Student: The target is a bacterial Smr domain-containing protein: METLDLHGVRHSQVDEKIRCFLNFVDLPCEIVTGNSSEMKTIARKIIKEYNWFCHERDSYNHGTLIVTEDKI

The starting nanobody, numbered straight along its chain, is: QVQLVESGGGVVQTGDSLMLSCTVSGHFIQVDYSGWFRQTPRKQREFVAAIGYFDYASIYGNSVKGRFTVSRDNAKNMVYLRMNSLKPEDTAVYFCAVDWHQWHNSNALILKFYWGQGTQVTVSS

Co-folded model of the target and the binder:
Amino acid sequence: METLDLHGVRHSQVDEKIRCFLNFVDLPCEIVTGNSSEMKTIARKIIKEYNWFCHERDSYNHGTLIVTEDKI
Amino acid sequence: QVQLVESGGGVVQTGDSLMLSCTVSGHFIQVDYSGWFRQTPRKQREFVAAIGYFDYASIYGNSVKGRFTVSRDNAKNMVYLRMNSLKPEDTAVYFCAVDWHQWHNSNALILKFYWGQGTQVTVSS
């Protein structure tokens, strides 16, 4: 499972980095957003544009999104 | 209308470095997203690296993180893959791909890739 880690990525650069990732990797994949609500909002918006779904990996650590082709 | 030619492959030893190049040509040569994949006879095609229009938008497959670097020269319409610390398991045909016909219109994202012919990289032990 491929992982995109957004730690240290400026919010102004995140959109293109997420799109680059989602264009080339197989699903399922992971996007590590950390606990930033803004970072999660950016990621969820882009994932929805691809007609894909996401959910948080952990019930205790909300900093990683799993991206899937179908709702699980 | 878009043509891709990979070059720079060859036979090298474990621990060596190698740089692959991909020349992109055609009518509409602003390439937003470019990627590198690799294929061995016994495995499915594996994602290696990709880059957006800007260098900060580079991403790497788990098997190559920290060893490979993708870059581009927009003035020359070239995409590069610098491979360091090569291992026998990096032996593959390497393909360049570009996302030329990606449209975010209406309600659907349509991903269309143009592919090159590939360049062989062989890493001897």

Tutor: All structures and binding outcomes here come from computational prediction, not from experiment.

Student: What does Gly52Tyr + Ser58Tyr + Asn107His do? In the binder's CDR2, Gly52 grazes target Glu16 and Cys20, and Ser58 has a backbone hydrogen bond with target Lys17. Asn107 in CDR3 has no steady contact.

Tutor: It is predicted to destabilize the complex greatly, leaving no reliable binding arrangement. A ring may not fit where glycine lies against the target helix, though any of the changes could be responsible.

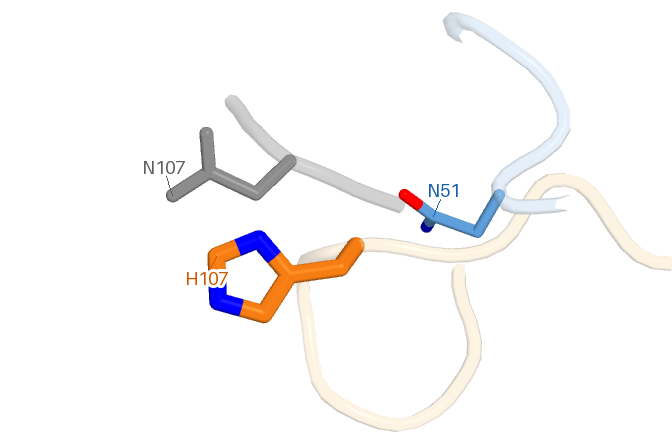
Asn107His near target Asn51, with the old side chain gray, the new one orange and target residues blue. In every panel, a dashed line is a polar contact in that particular model; only those that persist from model to model count as bonds in the text.

Student: Back on the starting design, what about Ile51Ser + Gly52Trp? Both old residues brush target Cys20, and the glycine also brushes Glu16.

Tutor: This pair is predicted to destabilize the complex, and its placement is uncertain. Crowding at binder position 52 is again plausible, but so is losing the isoleucine's support of CDR2.

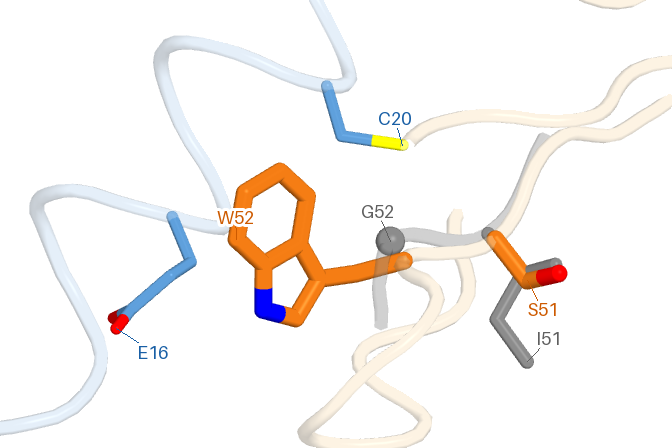
Gly52Trp and Ile51Ser beside target Glu16 and Cys20.

Student: And Tyr33Glu + Ile59Pro + Leu109Arg? Tyr33 in CDR1 rests on target Arg19, Cys20 and Phe24, Ile59 on target Cys20 and Phe21, and Leu109 on target Tyr50.

Tutor: Together they are predicted to destabilize the complex. Glu33 trades the Arg19 contact for a hydrogen bond to target Asn23, and Pro59 keeps its predecessor's partners, but Arg109 hardly reaches Tyr50. Binder Tyr56 and Asp99 lose hydrogen bonds, and binder Glu46 approaches the like-charged target Glu2. The cost may be spread among these shifts.

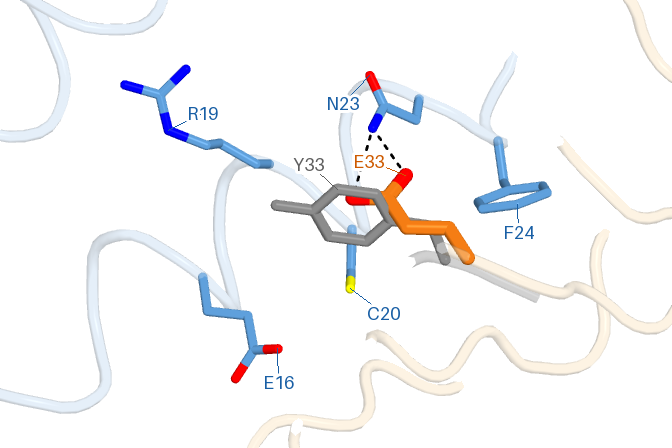
Tyr33Glu with target Arg19, Cys20, Asn23 and Phe24.

Student: How about Ser34Val + Asp55Tyr? Ser34 just touches target Phe24, while Asp55 in CDR2 has no lasting partner.

Tutor: These are predicted to stabilize the complex, making this the best design so far. Val34 still only skims Phe24, but Tyr55 lies against target Gln13 and Glu16, with a backbone hydrogen bond to the latter. Binder Tyr56 loses a hydrogen bond to Glu16. Replacing an acid near that glutamate with a packing ring probably helps, although the valine may contribute.

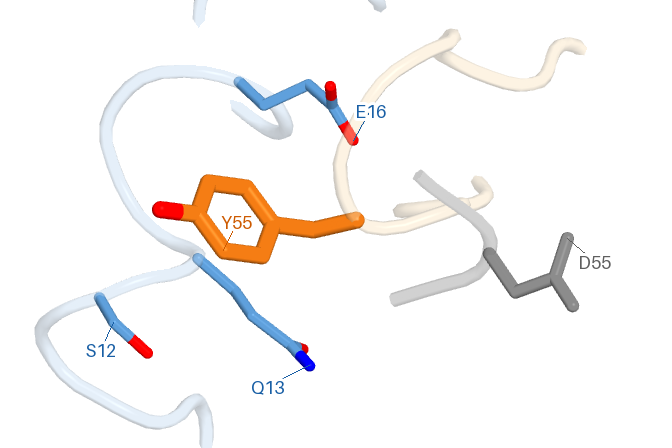
Asp55Tyr by target Ser12, Gln13 and Glu16, with the old binder laid onto the new pose.

Student: Building on that, what does Tyr33Leu + Gly35Arg give? Tyr33 covers target Arg19, Cys20 and Phe24, and Gly35 lightly meets Phe24.

Tutor: The prediction is a strongly destabilized complex, with no dependable structure. Arginine may be too long and charged for the space beside Phe24, though its effect can't be separated from the leucine's.

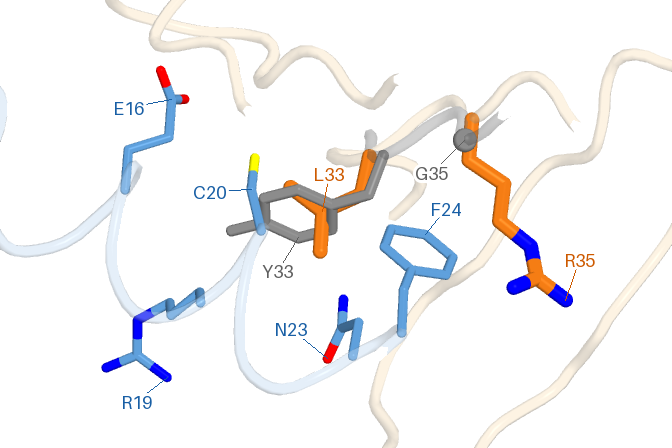
Tyr33Leu and Gly35Arg near target Arg19, Cys20 and Phe24.

Student: What about Asp99Thr + His104Tyr in CDR3? Asp99 hydrogen-bonds to target Asn23 and packs against it and Phe24. His104 now has no steady contact.

Tutor: Predicted stability is about the same, so neither change is kept. Thr99 retains the hydrogen bond and the Phe24 contact, and Tyr104 stays uninvolved. Binder position 99 apparently needs no negative charge.

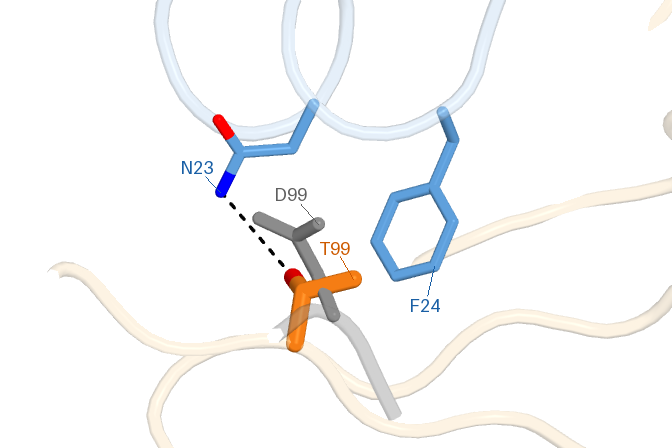
Asp99Thr with target Asn23 and Phe24.

Student: And Leu109Phe alone? At this point the leucine only brushes target Tyr50 and Trp52.

Tutor: It is predicted to leave the complex about as stable, and it isn't adopted. Phe109 does settle against target Glu49 and Tyr50, so added contact need not bring a gain.

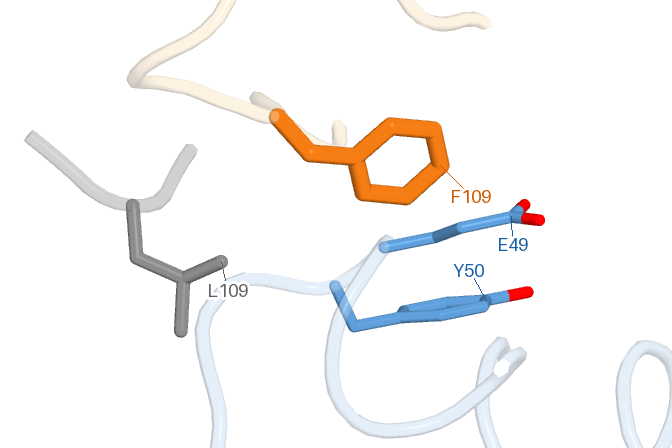
Leu109Phe by target Glu49 and Tyr50, with the old binder laid onto the new pose.

Student: What happens with Gly52Tyr + Leu111Ile? Binder Gly52 skims target Glu16 and Cys20, and Leu111 in CDR3 leans on target Trp52.

Tutor: They are predicted to destabilize the complex severely, and no trustworthy arrangement emerges. Every design with a ring at binder position 52 has lost ground, which suggests crowding, although each includes another change.

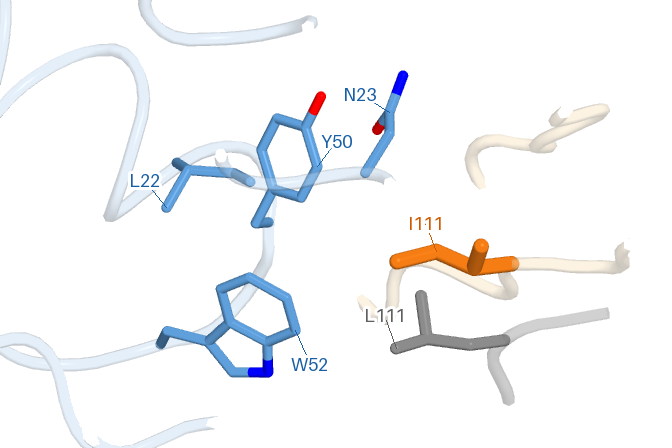
Leu111Ile near target Asn23, Tyr50 and Trp52, with the variant laid onto the earlier design's pose.

Student: How does Phe54Glu + Ala57Leu + Trp103Tyr fare? Phe54 and Ala57 make backbone hydrogen bonds with target Glu16, and Ala57 also packs against Glu16 and Lys17. Trp103 grazes target Arg19 and Glu49.

Tutor: The complex is predicted to be neither more nor less stable, so they are set aside. The backbone bonds survive, plausibly because they need no particular side chain. Leu57 also reaches target Gln13, Glu54 brings like charge near Glu16, and Tyr103 loses touch. Small gains and costs may cancel.

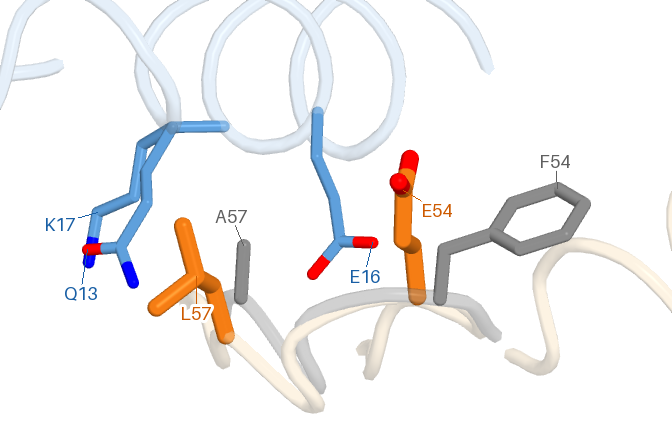
Ala57Leu and Phe54Glu with target Gln13, Glu16 and Lys17.

Student: Then what of Ala57Tyr alone, replacing that same alanine against target Glu16 and Lys17?

Tutor: This single change is predicted to destabilize the complex sharply, with no credible binding arrangement. Since leucine is tolerated, the likely trouble is a longer, rigid ring that can't fit against the helix.

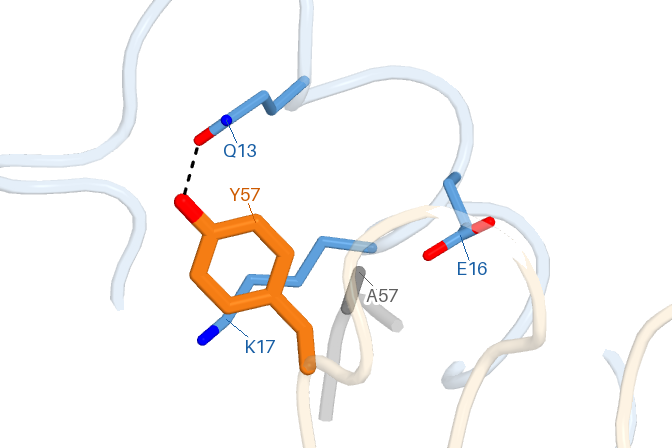
Ala57Tyr beside target Gln13, Glu16 and Lys17.

Student: What about Ile59Glu + His101Phe + Asn105Gln? Ile59 sits on target Cys20 and Phe21, His101 just reaches target Asn23, and Asn105 has no regular partner.

Tutor: A large destabilization is predicted, and the binder's position becomes uncertain. Putting a charge on the nonpolar patch of Cys20 and Phe21 is a likely cause, though the CDR3 changes could share the blame.

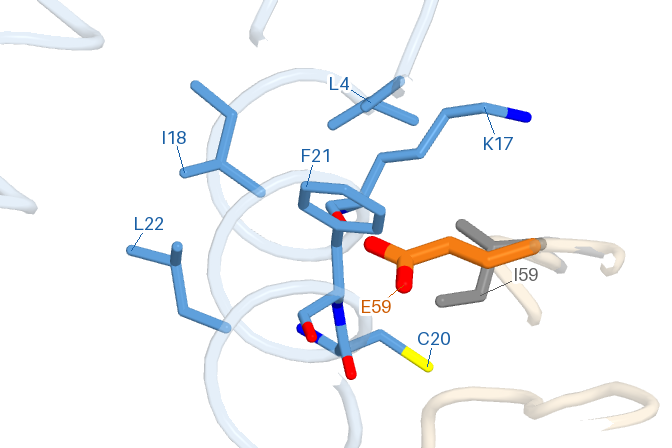
Ile59Glu near target Lys17, Cys20 and Phe21, with the variant laid onto the earlier design's pose.

Student: And Ile51Val + Trp103Tyr? Binder Ile51 makes glancing contact with target Cys20, as Trp103 does with target Arg19 and Glu49.

Tutor: They are predicted to make no real difference to stability and aren't retained. Val51 still brushes Cys20, and Tyr103 has no steady contact. Both positions seem peripheral enough to accept similar, smaller residues.

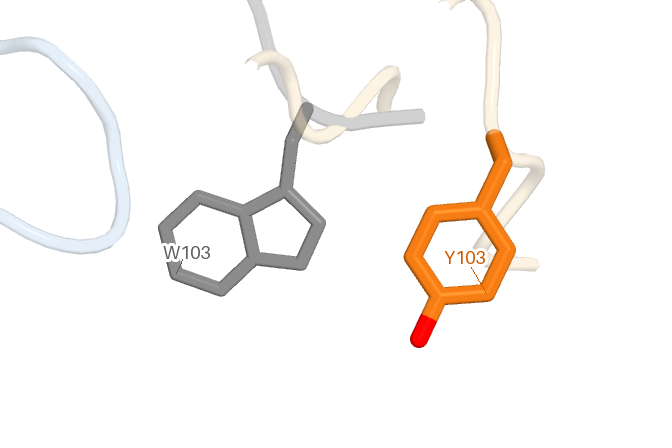
Trp103Tyr, with the old binder laid onto the new pose and no target residue close enough to be drawn.

Student: What does His104Gln + Phe113Tyr do? His104 is free of the target, while Phe113 in CDR3 rests against target Phe24.

Tutor: Predicted stability holds level, so the best design so far stands. Gln104 remains free. Tyr113 keeps the packing and hydrogen-bonds to the backbone of target Asn23, perhaps only replacing a bond to water.

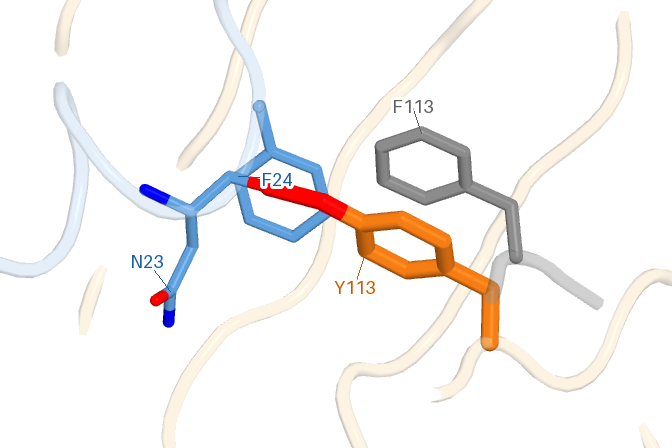
Phe113Tyr with target Asn23 and Phe24.

Student: And if that phenylalanine on target Phe24 is changed by Phe113Lys?

Tutor: The complex is again predicted to be about as stable, and phenylalanine stays. Lys113 packs on Phe24 and bonds to the backbone of target Asn23, while binder Asp99 loses its hydrogen bond to that residue. Lysine's hydrocarbon stem can apparently stand in for the ring.

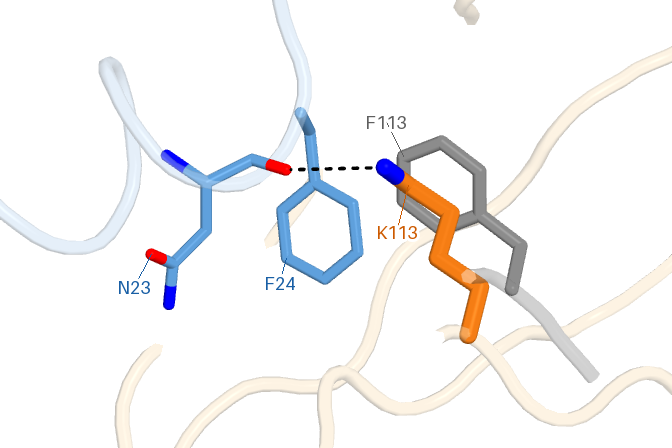
Phe113Lys with target Asn23 and Phe24.

Student: How about Tyr33Asp + Ala57Thr? Tyr33 lies over target Arg19, Cys20 and Phe24. Ala57 meets target Glu16 and Lys17, with its backbone bond to Glu16.

Tutor: The pair is predicted to stabilize the complex and becomes the best design so far. Thr57 keeps the backbone bond, adds another hydrogen bond to Glu16, and packs against target Gln13 and Lys17. Asp33 still contacts Cys20 and Phe24 but puts like charge near Glu16. Threonine's compact, polar side chain may supply the gain, though neither change is tested alone.

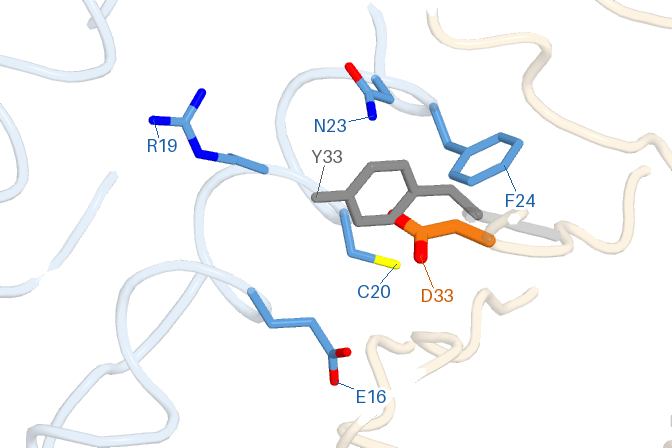
Tyr33Asp with target Glu16, Arg19, Cys20 and Phe24.

Student: From there, what about Ser58Thr + Asp99Ala + Leu109Phe? Ser58 has its backbone bond with target Lys17, Asp99 bonds to target Asn23 and packs on it and Phe24, and Leu109 rests on target Tyr50.

Tutor: These are predicted to stabilize the complex further, and all are carried forward. Thr58 keeps the backbone bond. Ala99 keeps the packing, while binder Asp33 and His101 now hydrogen-bond to Asn23. Phe109 lies on target Glu49 and Tyr50, and its backbone bonds to that of Glu49. Leu109Phe alone was neutral earlier, so the gain may depend on the combination, perhaps on removing an acid near Asp33.

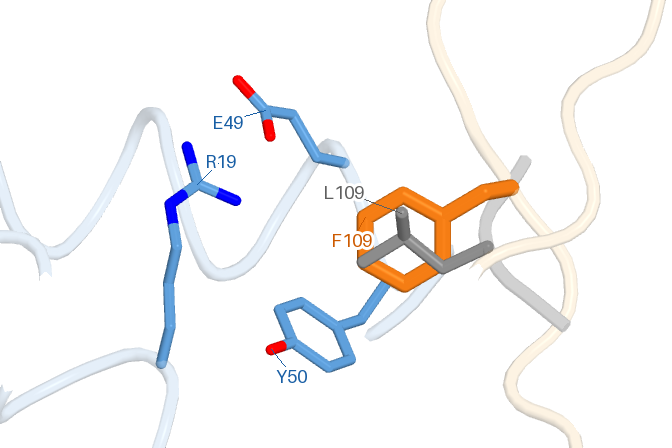
Leu109Phe with target Arg19, Glu49 and Tyr50.

Student: What does Gly52Ser do on top of that? The glycine still only grazes target Glu16 and Cys20.

Tutor: It is predicted to stabilize the complex, giving a new best design so far. Ser52 packs against both residues and hydrogen-bonds to Glu16, although binder residues 53, 56 and 57 lose backbone bonds to that glutamate. Serine seems to fill a pocket too tight for a ring, and here the credit belongs to one change.

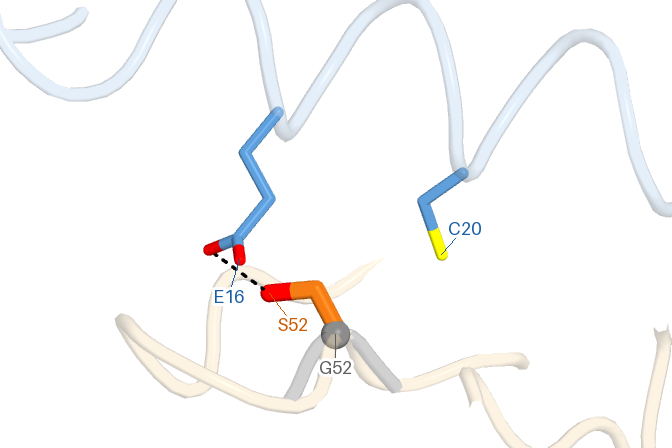
Gly52Ser with target Glu16 and Cys20.

Student: And Tyr55Ile + Phe109Asn? Tyr55 packs on target Gln13 and Glu16, with a backbone bond to Glu16, and Phe109 covers target Glu49 and Tyr50.

Tutor: Swapping both rings is predicted to destabilize the complex, so they stay. Ile55 preserves the tyrosine's contacts, whereas Asn109 only skims target Glu49, Tyr50 and Asn51. That points to lost packing at binder position 109, without clearing the isoleucine.

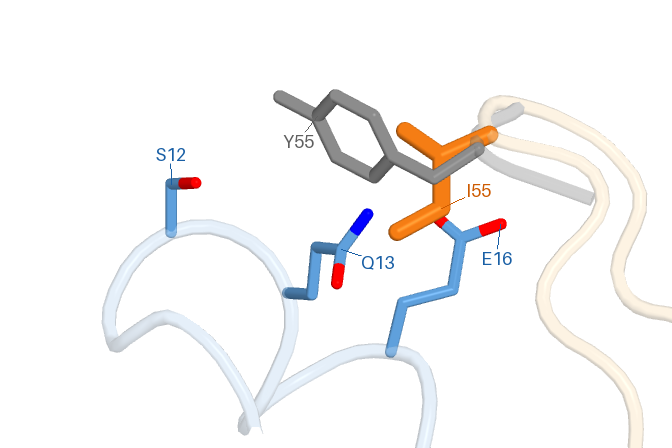
Tyr55Ile with target Ser12, Gln13 and Glu16.

Student: What about Asp33Glu + Ala50Ile + Phe109Leu? Asp33 touches target Cys20 and Phe24 and bonds to Asn23, binder Ala50 sits against target Phe24, and Phe109 lies on target Glu49 and Tyr50.

Tutor: They are predicted to destabilize the complex heavily, leaving no convincing arrangement. Leu109 was accommodated in earlier designs, so I suspect crowding around Phe24 from the larger isoleucine, the longer glutamate, or both.

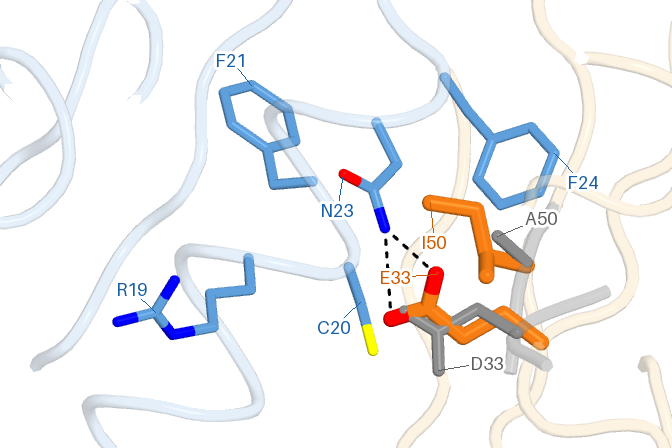
Asp33Glu and Ala50Ile near target Cys20, Asn23 and Phe24.

Student: Which design is best overall?

Tutor: The one carrying Tyr33Asp + Ser34Val + Gly52Ser + Asp55Tyr + Ala57Thr + Ser58Thr + Asp99Ala + Leu109Phe. It is predicted to form a far more stable complex than the starting design, with a confidently modelled interface.

Its sequence is: QVQLVESGGGVVQTGDSLMLSCTVSGHFIQVDDVGWFRQTPRKQREFVAAISYFYYTTIYGNSVKGRFTVSRDNAKNMVYLRMNSLKPEDTAVYFCAVAWHQWHNSNAFILKFYWGQGTQVTVSS

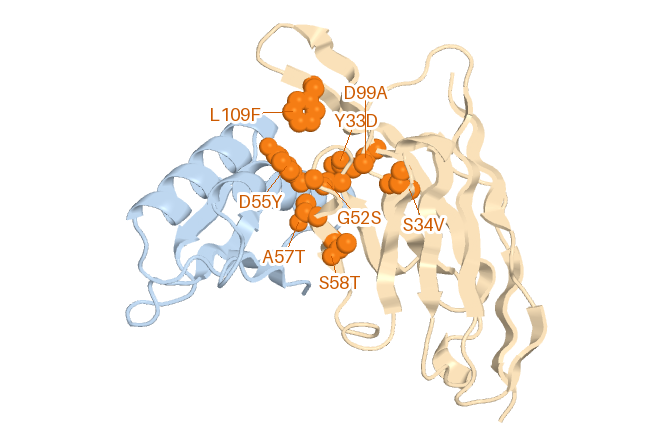
The whole final complex, with the target pale blue, the binder pale orange and side chains that differ from the start as orange spheres.

Student: So what does this target want from a binder?

Tutor: The predictions favor a close fit along its helix from Gln13 to Phe24. Target Phe24 is surrounded by binder Phe37, Phe47, Ala50, Ala99 and Phe113, though position 113 also accepts tyrosine or lysine. Target Cys20 and Phe21 suit a nonpolar side chain such as binder Ile59.

Around target Glu16 and Lys17, they favor small hydroxyl-bearing residues, most clearly binder Ser52 and probably Thr57, together with CDR2 backbone hydrogen bonds and a packing residue such as Tyr55. Target Asn23 takes hydrogen bonds from binder Asp33 and His101, and target Glu49 and Tyr50 appear to suit a large hydrophobic residue at binder position 109.

The clearest thing to avoid is tyrosine at binder position 57. On evidence from combined changes, the predictions also disfavor rings at 52, bulk at 35 or 50, charge at 59 and polar residues at 109.